# Reading a minibinder's interface with CKS2

The target is human cyclin-dependent kinases regulatory subunit 2 (CKS2): MAHKQIYYSDKYFDEHYEYRHVMLPRELSKQVPKTHLMSEEEWRRLGVQQSLGWVHYMIHEPEPHILLFRRPLPKDQQK

Our starting point is an 83-residue helical minibinder: SLIEELIREFRERMRRSGGDFEREYNWILTLPPQLKLIARNSSDEEKERFIEAFKEIVREFGGSEEMVERVDRKFRWAFRALR

Folding the sequences together gives this model.
Amino acid sequence: MAHKQIYYSDKYFDEHYEYRHVMLPRELSKQVPKTHLMSEEEWRRLGVQQSLGWVHYMIHEPEPHILLFRRPLPKDQQK
Amino acid sequence: SLIEELIREFRERMRRSGGDFEREYNWILTLPPQLKLIARNSSDEEKERFIEAFKEIVREFGGSEEMVERVDRKFRWAFRALR
Repeated sequence: MAHKQIYYSDKYFDEHYEYRHVMLPRELSKQVPKTHLMSEEEWRRLGVQQSLGWVHYMIHEPEPHILLFRRPLPKDQQK
Repeated sequence: SLIEELIREFRERMRRSGGDFEREYNWILTLPPQLKLIARNSSDEEKERFIEAFKEIVREFGGSEEMVERVDRKFRWAFRALR
């Protein structure tokens, strides 16, 4: 049994963004759109709970139940 | 090189965890910044070597072919998507 609860990764970073991935349980994964990136309202409706500013920025095609999020770093950390 | 460093780190992580593939796959999922650099700065041959090294490490620690296929799909997708 892979996941019974929503898993939230630690954050990771590049020069411009902070990132996080979220892994949905199998039952919720069926509700993930295959053709568009989810709005904040859509992924909150699935039960994802995280602070403001996170953007579902890319569909993780190999395993669509893994949601890829990012948000901009503060300006003083960007190059 | 970054490729060699990540291969070495993955082997060490698999050794320390006793082959806990799910734990170490979660670490793999945190690598997009490094994978972006590899995608932009490495040849196709170097990317193939990277992928095959990770797959060999999964097998070395007793991973199933399903686990090997997950790693293969993840990295091939990533090198295409993170350019």

The site spans target strands carrying Tyr19, His21, Met23, Ile66, Leu68 and Arg70, together with loops carrying Tyr7, Ser9, Tyr12 to Asp14 and Tyr57 to Glu63. The binder meets it with helices 2 and 4.

All structures and binding changes here come from a computational model judging predicted interfaces, not from measurement. Each mutant is compared with the parent sequence, meaning the best design so far, and a mutation is carried forward only where stated.

## Asn26Ile

Does the Asn26Ile mutant lose affinity for the target?

Prediction: Yes, affinity is lost. On helix 2, isoleucine rests against target Tyr7 as asparagine does. Binder Leu29 gains a backbone hydrogen bond to target His21, but binder Lys36 comes near target Arg70. Those like charges, or the missing amide, may account for the cost.

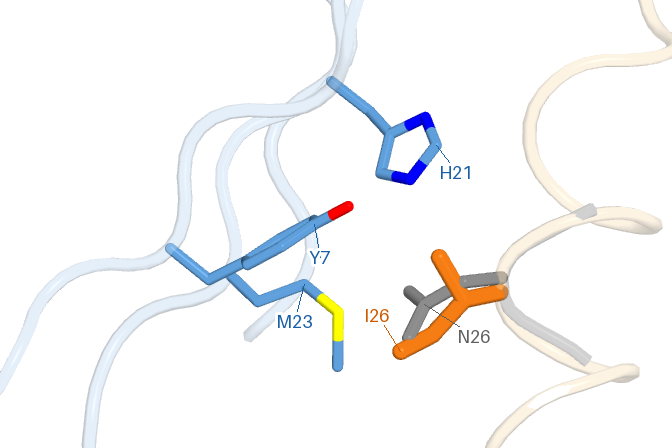
Asn26Ile, with the old side chain in gray, the new one in orange, and target Tyr7, His21 and Met23 in blue. Here and below, any dashes link polar atoms that lie close in one sampled model; the description keeps to bonds found in a majority of the models.

## Asn26Phe

Is complex formation favoured or disfavoured by Asn26Phe?

Prediction: Disfavoured. The ring lies against target Met23 instead of Tyr7, and binder Leu29 loses its backbone hydrogen bond to target Tyr12. The extra bulk may shift how helix 2 sits.

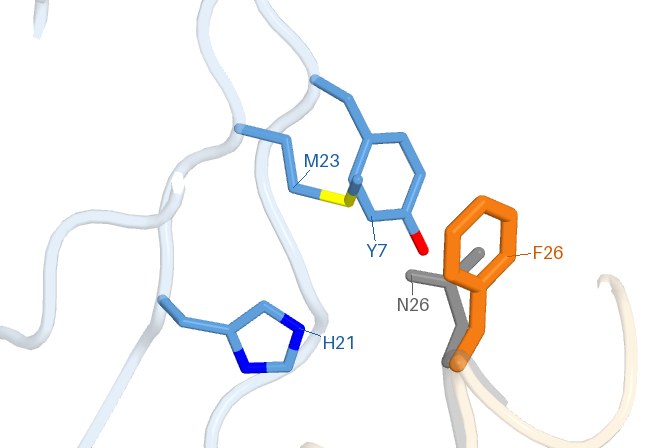
Asn26Phe beside target Tyr7, His21 and Met23.

## Arg80His

Tighter or looser binding after Arg80His?

Prediction: Neither, really. Neither side chain keeps a hold on the target from this helix 4 position. Binder Arg73 picks up a contact with target Pro62, to no evident benefit.

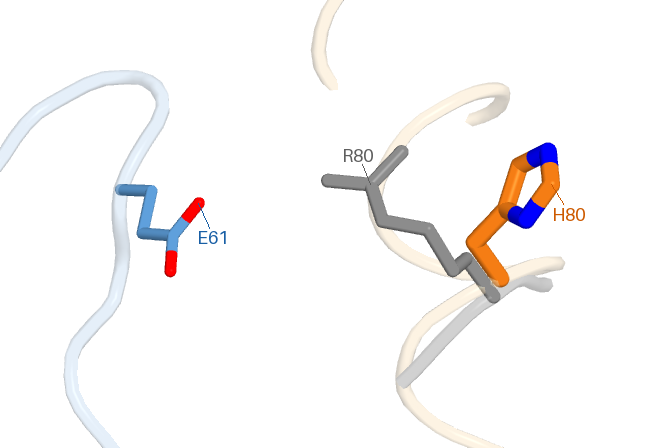
Arg80His with target Glu61.

## Gln34Glu

Is it true that Gln34Glu would leave binding unaffected?

Prediction: No, binding would drop. Binder Gln34, on helix 2, has no lasting contact with the target, yet the mutant cannot be placed reliably. The added negative charge might matter, but the contacts offer no explanation.

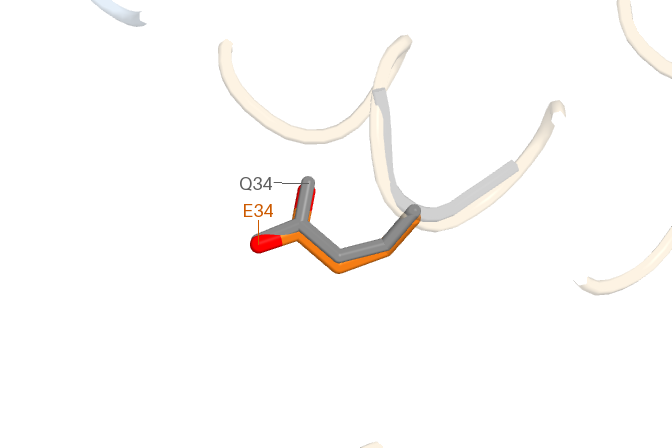
Gln34Glu, with no target residue near enough to draw.

## Ile3Gln

Does the Ile3Gln mutant lose affinity?

Prediction: No, affinity is preserved. Position 3 lies on helix 1, away from the interface, whether hydrophobic or polar. A new contact between binder Asn26 and target Met23 makes little apparent difference.

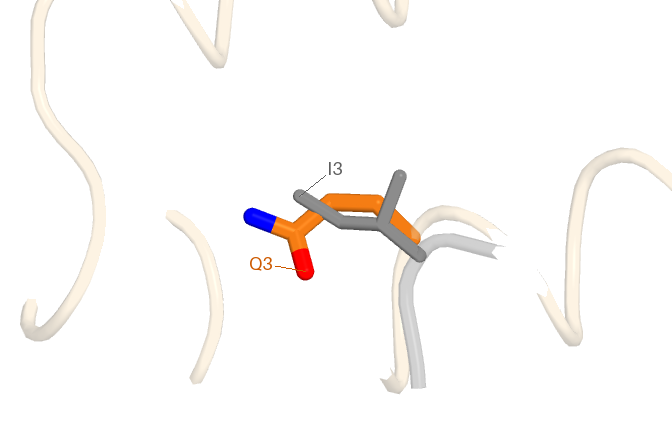
Ile3Gln, with no target residue nearby.

## Asn26Val

Is complex formation favoured or disfavoured by Asn26Val?

Prediction: Disfavoured. Asparagine leans on target Tyr7, whereas valine leaves the complex without a trustworthy arrangement. Valine lacks the amide, and its branching near the backbone suits helices poorly; either could contribute.

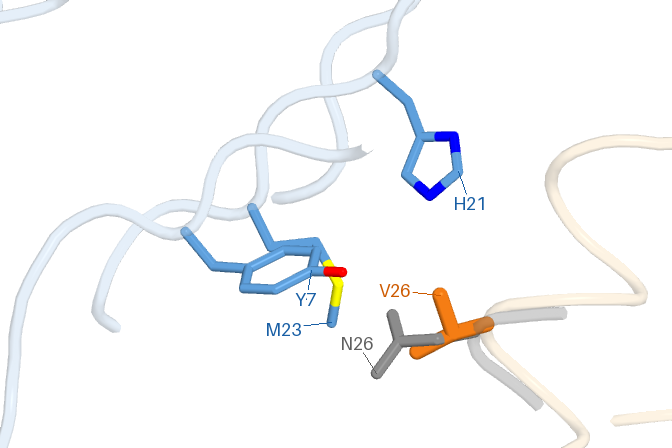
Asn26Val beside target Tyr7, His21 and Met23.

## Arg70Tyr

Tighter or looser binding after Arg70Tyr in the binder?

Prediction: Much looser. Binder Arg70 reaches from helix 4 to form a salt bridge with target Glu63. Neutral tyrosine cannot supply that charge pairing, and no dependable binding mode emerges, suggesting that the bridge is an anchor.

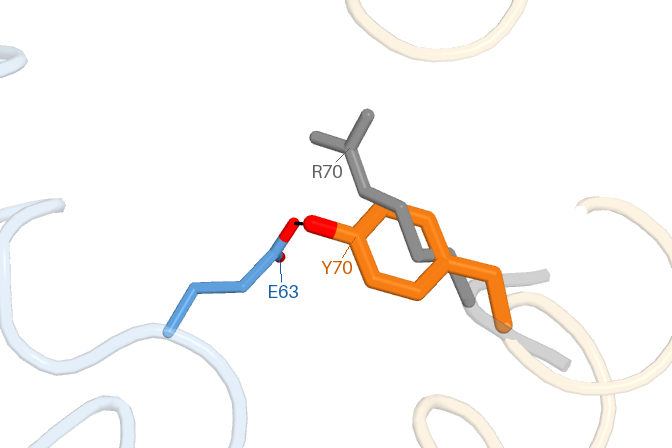
Binder Arg70Tyr with target Glu63.

## Ile3Met

Is it true that Ile3Met would leave binding unaffected?

Prediction: Yes, essentially unaffected. Methionine, like isoleucine, stays clear of the target. Binder Asn26 slips off target Tyr7 and binder Lys36 approaches target Arg70, so these like charges can be neighbours without a clear penalty.

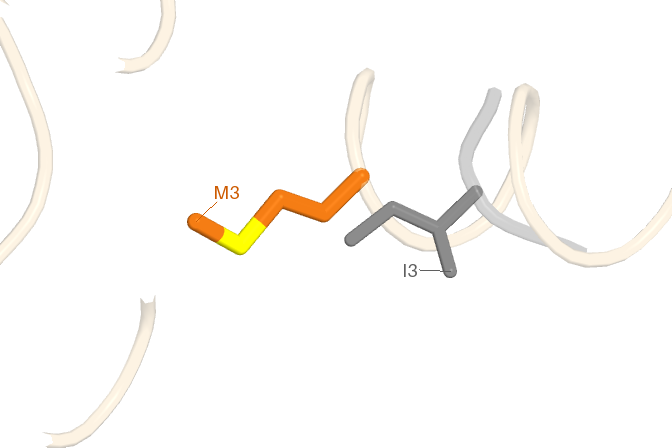
Ile3Met, with no target residue in range.

## Asn26Leu

Does the Asn26Leu mutant lose affinity?

Prediction: No, affinity is preserved. Leucine keeps the contact with target Tyr7 and also reaches Met23. Smaller than phenylalanine and better suited to a helix than isoleucine or valine, it may pack well enough to offset the lost amide.

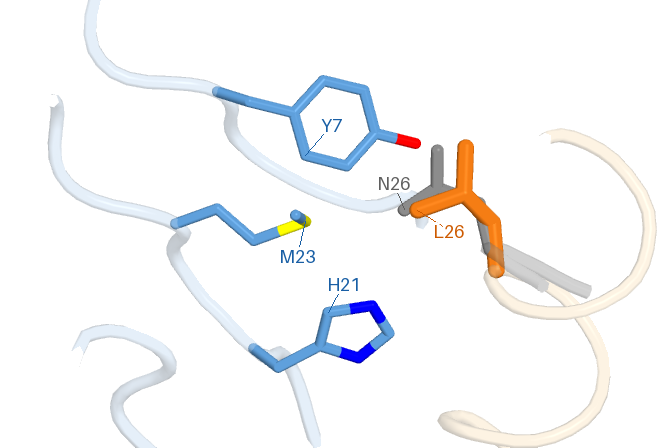
Asn26Leu beside target Tyr7, His21 and Met23.

## Ala81Tyr

Is complex formation favoured or disfavoured by Ala81Tyr?

Prediction: Disfavoured. Alanine on helix 4 only grazes target Met58. Tyrosine makes fuller contact, but binder Trp77, a helical turn away, loses touch with target Glu61. The larger residue may be disturbing a more valuable neighbour.

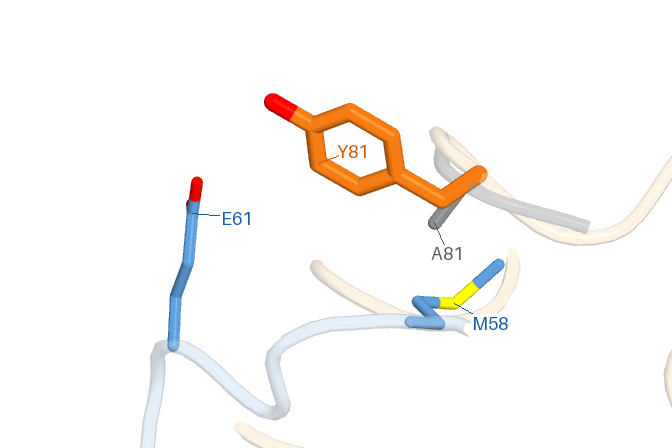
Ala81Tyr with target Met58 and Glu61.

## Leu29Phe

Tighter or looser binding after Leu29Phe?

Prediction: Neither, really. Leucine on helix 2 sits against target His21 and Ile66, and phenylalanine extends that patch to His60 and Leu68. Binder Asn26 also gains a hydrogen bond to target Tyr7.

In exchange, the hydrogen bonds from the binder's backbone at position 29 to target Tyr12 and from binder Lys74 to target His60 disappear. Binder Pro33 and Leu82 also part from target Asp14 and Met58, respectively. Gains and losses seem to cancel.

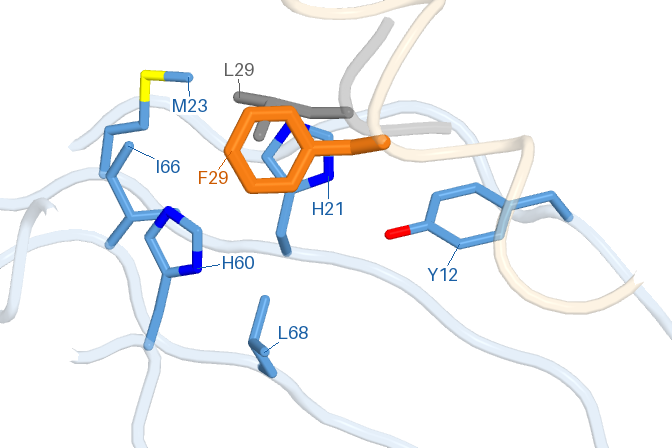
Leu29Phe among target Tyr12, His21, Met23, His60, Ile66 and Leu68.

## Thr30Ser

Is it true that Thr30Ser would leave binding unaffected?

Prediction: No, binding would rise. Both residues touch target Tyr12 from helix 2, so the contacts alone do not tell us why. Serine keeps the hydroxyl and drops a methyl group, perhaps easing the fit against the ring. Thr30Ser joins the parent sequence.

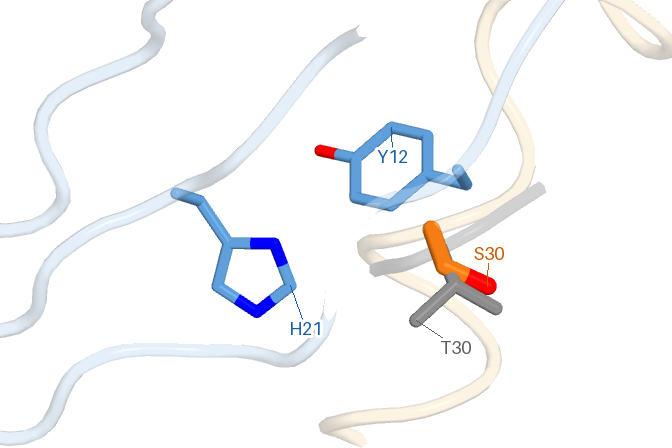
Thr30Ser with target Tyr12 and His21.

## Arg70Asn

Does the binder lose affinity with Arg70Asn?

Prediction: Yes, a great deal. The salt bridge to target Glu63 is forfeited, and the binder's placement becomes uncertain. Asparagine is polar but short and uncharged. Taken with tyrosine, it suggests that hydrogen-bonding ability cannot replace a long, positive side chain.

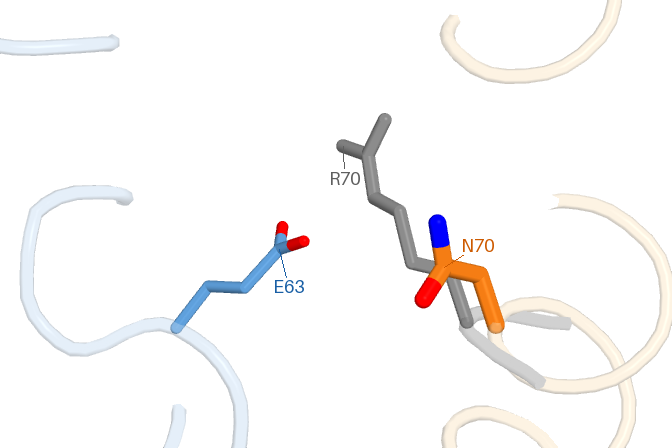
Binder Arg70Asn with target Glu63.

## Asn26Ile alongside Ser30

With Ser30 in place, is complex formation favoured or disfavoured by Asn26Ile?

Prediction: Strongly disfavoured. In this parent sequence, Asn26 both touches target Tyr7 and hydrogen-bonds to target His21. Isoleucine retains only the Tyr7 contact. The same mutation probably costs more than before because there is now a hydrogen bond to lose.

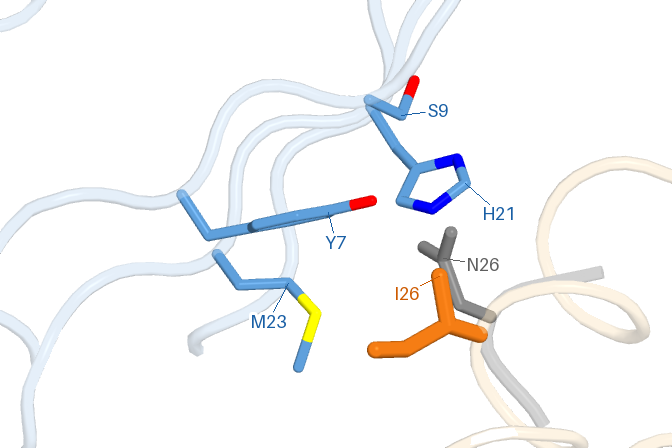
Asn26Ile beside target Tyr7, Ser9, His21 and Met23.

## Pro32Phe

Tighter or looser binding after Pro32Phe?

Prediction: Much tighter. Proline on helix 2 touches target Tyr12, while phenylalanine reaches target Tyr19, Tyr57 and Met58, whose rings and sulfur are good partners for an aromatic side chain. Binder Lys74 also settles against target His60.

The new packing apparently outweighs losing binder Leu29's backbone hydrogen bond to target Tyr12 and binder Leu82's contact with target Met58. Removing a proline may also relax the helix. Pro32Phe joins Thr30Ser in the parent sequence.

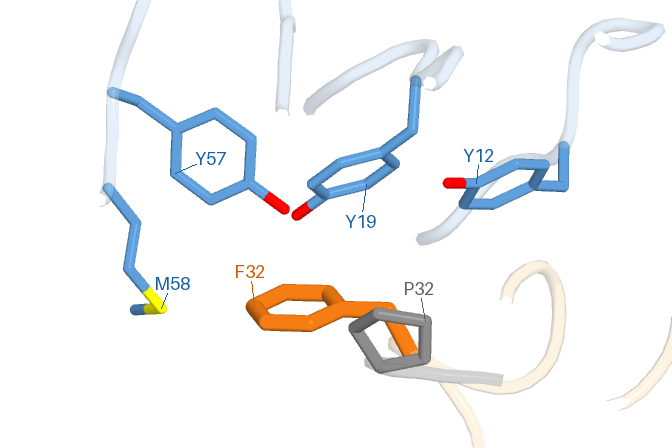
Pro32Phe among target Tyr12, Tyr19, Tyr57 and Met58.

## Arg23Lys

Is it true that Arg23Lys would leave binding unaffected?

Prediction: Yes, essentially unaffected. The swap conserves charge at a helix 2 position with no persistent target contact. Binder Lys36 gains a hydrogen bond to target Tyr19 while nearing the positive target Arg70, with no clear net effect.

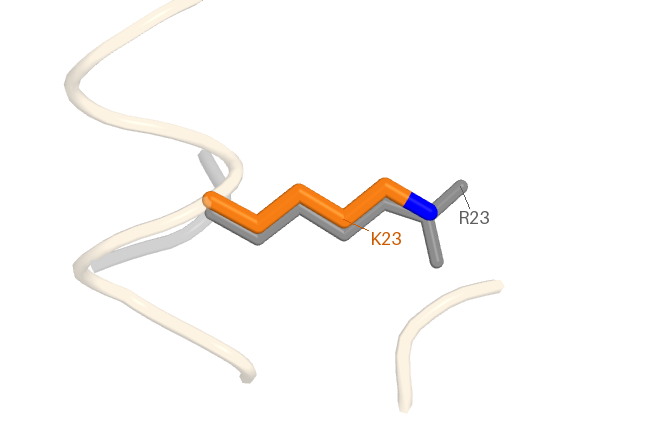
Arg23Lys, with no target residue close enough to show.

## Phe32Trp

Does the Phe32Trp mutant lose affinity?

Prediction: No, it gains affinity. Tryptophan preserves the packing against target Tyr19 and Met58, and the contact with target Tyr57 becomes a hydrogen bond. Its indole offers both a broad aromatic face and an NH donor, a plausible match for this patch. Binder Lys36 also hydrogen-bonds to target Tyr19, though that bond brings no clear gain in Arg23Lys. Trp32 enters the parent sequence.

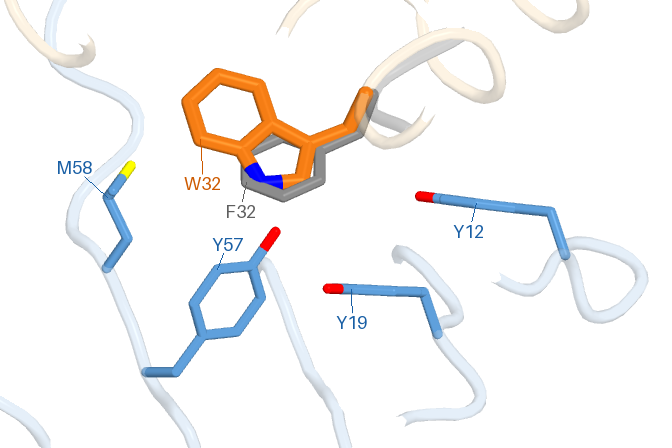
Phe32Trp among target Tyr12, Tyr19, Tyr57 and Met58.

## Trp77Gln

Is complex formation favoured or disfavoured by Trp77Gln?

Prediction: Strongly disfavoured. From helix 4, tryptophan lies across target Met58, His60, Glu61 and Pro62. With glutamine, the model finds no convincing complex, presumably because a smaller, polar side chain cannot cover that loop.

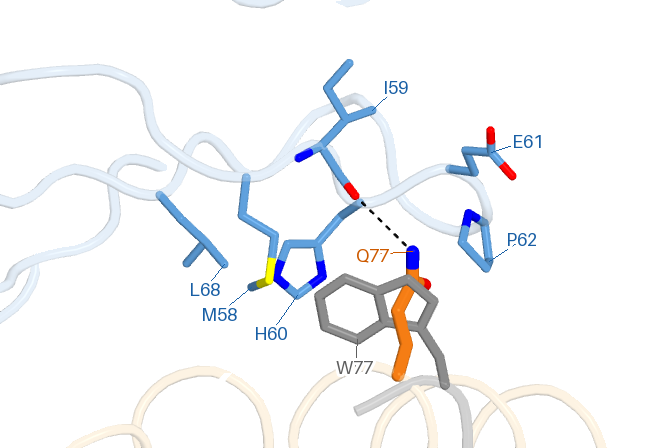
Trp77Gln with target Met58, Ile59, His60, Glu61, Pro62 and Leu68.

## The resulting design

The best design carries Thr30Ser/Pro32Trp and is predicted to bind far better than the starting minibinder.

Its sequence is: SLIEELIREFRERMRRSGGDFEREYNWILSLWPQLKLIARNSSDEEKERFIEAFKEIVREFGGSEEMVERVDRKFRWAFRALR

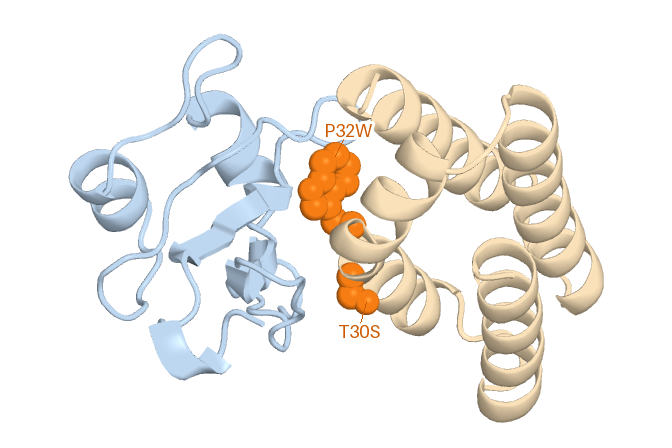
The final complex, with the target in pale blue, the binder in pale orange and the Thr30Ser/Pro32Trp side chains as orange spheres.

## What CKS2 wants from a binder

On helix 2, the predictions favour a large aromatic residue at position 32, facing target Tyr19, Tyr57 and Met58, with tryptophan the best of those tried. They prefer serine to threonine at position 30, against target Tyr12. Asparagine suits position 26, where it hydrogen-bonds to target Tyr7 and His21 in the final model; leucine is a comparable alternative, though tried only before Thr30Ser. Position 29 accepts leucine or phenylalanine over target His21 and Ile66.

On helix 4, they favour a long, positive arginine at position 70 opposite target Glu63, and a broad tryptophan at position 77 across the target's Met58 to Pro62 loop. Binder Tyr25, Pro33, Lys36 and Lys74 complete the modelled interface, with Lys36 forming a salt bridge to target Asp14, but their preferences remain untested.

The predictions argue most strongly against giving up the binder's charge at 70 or its ring at 77. They also disfavour isoleucine, valine or phenylalanine at 26, glutamate at 34 and tyrosine at 81, while the substitutions tried at 3, 23 and 80 offer no advantage.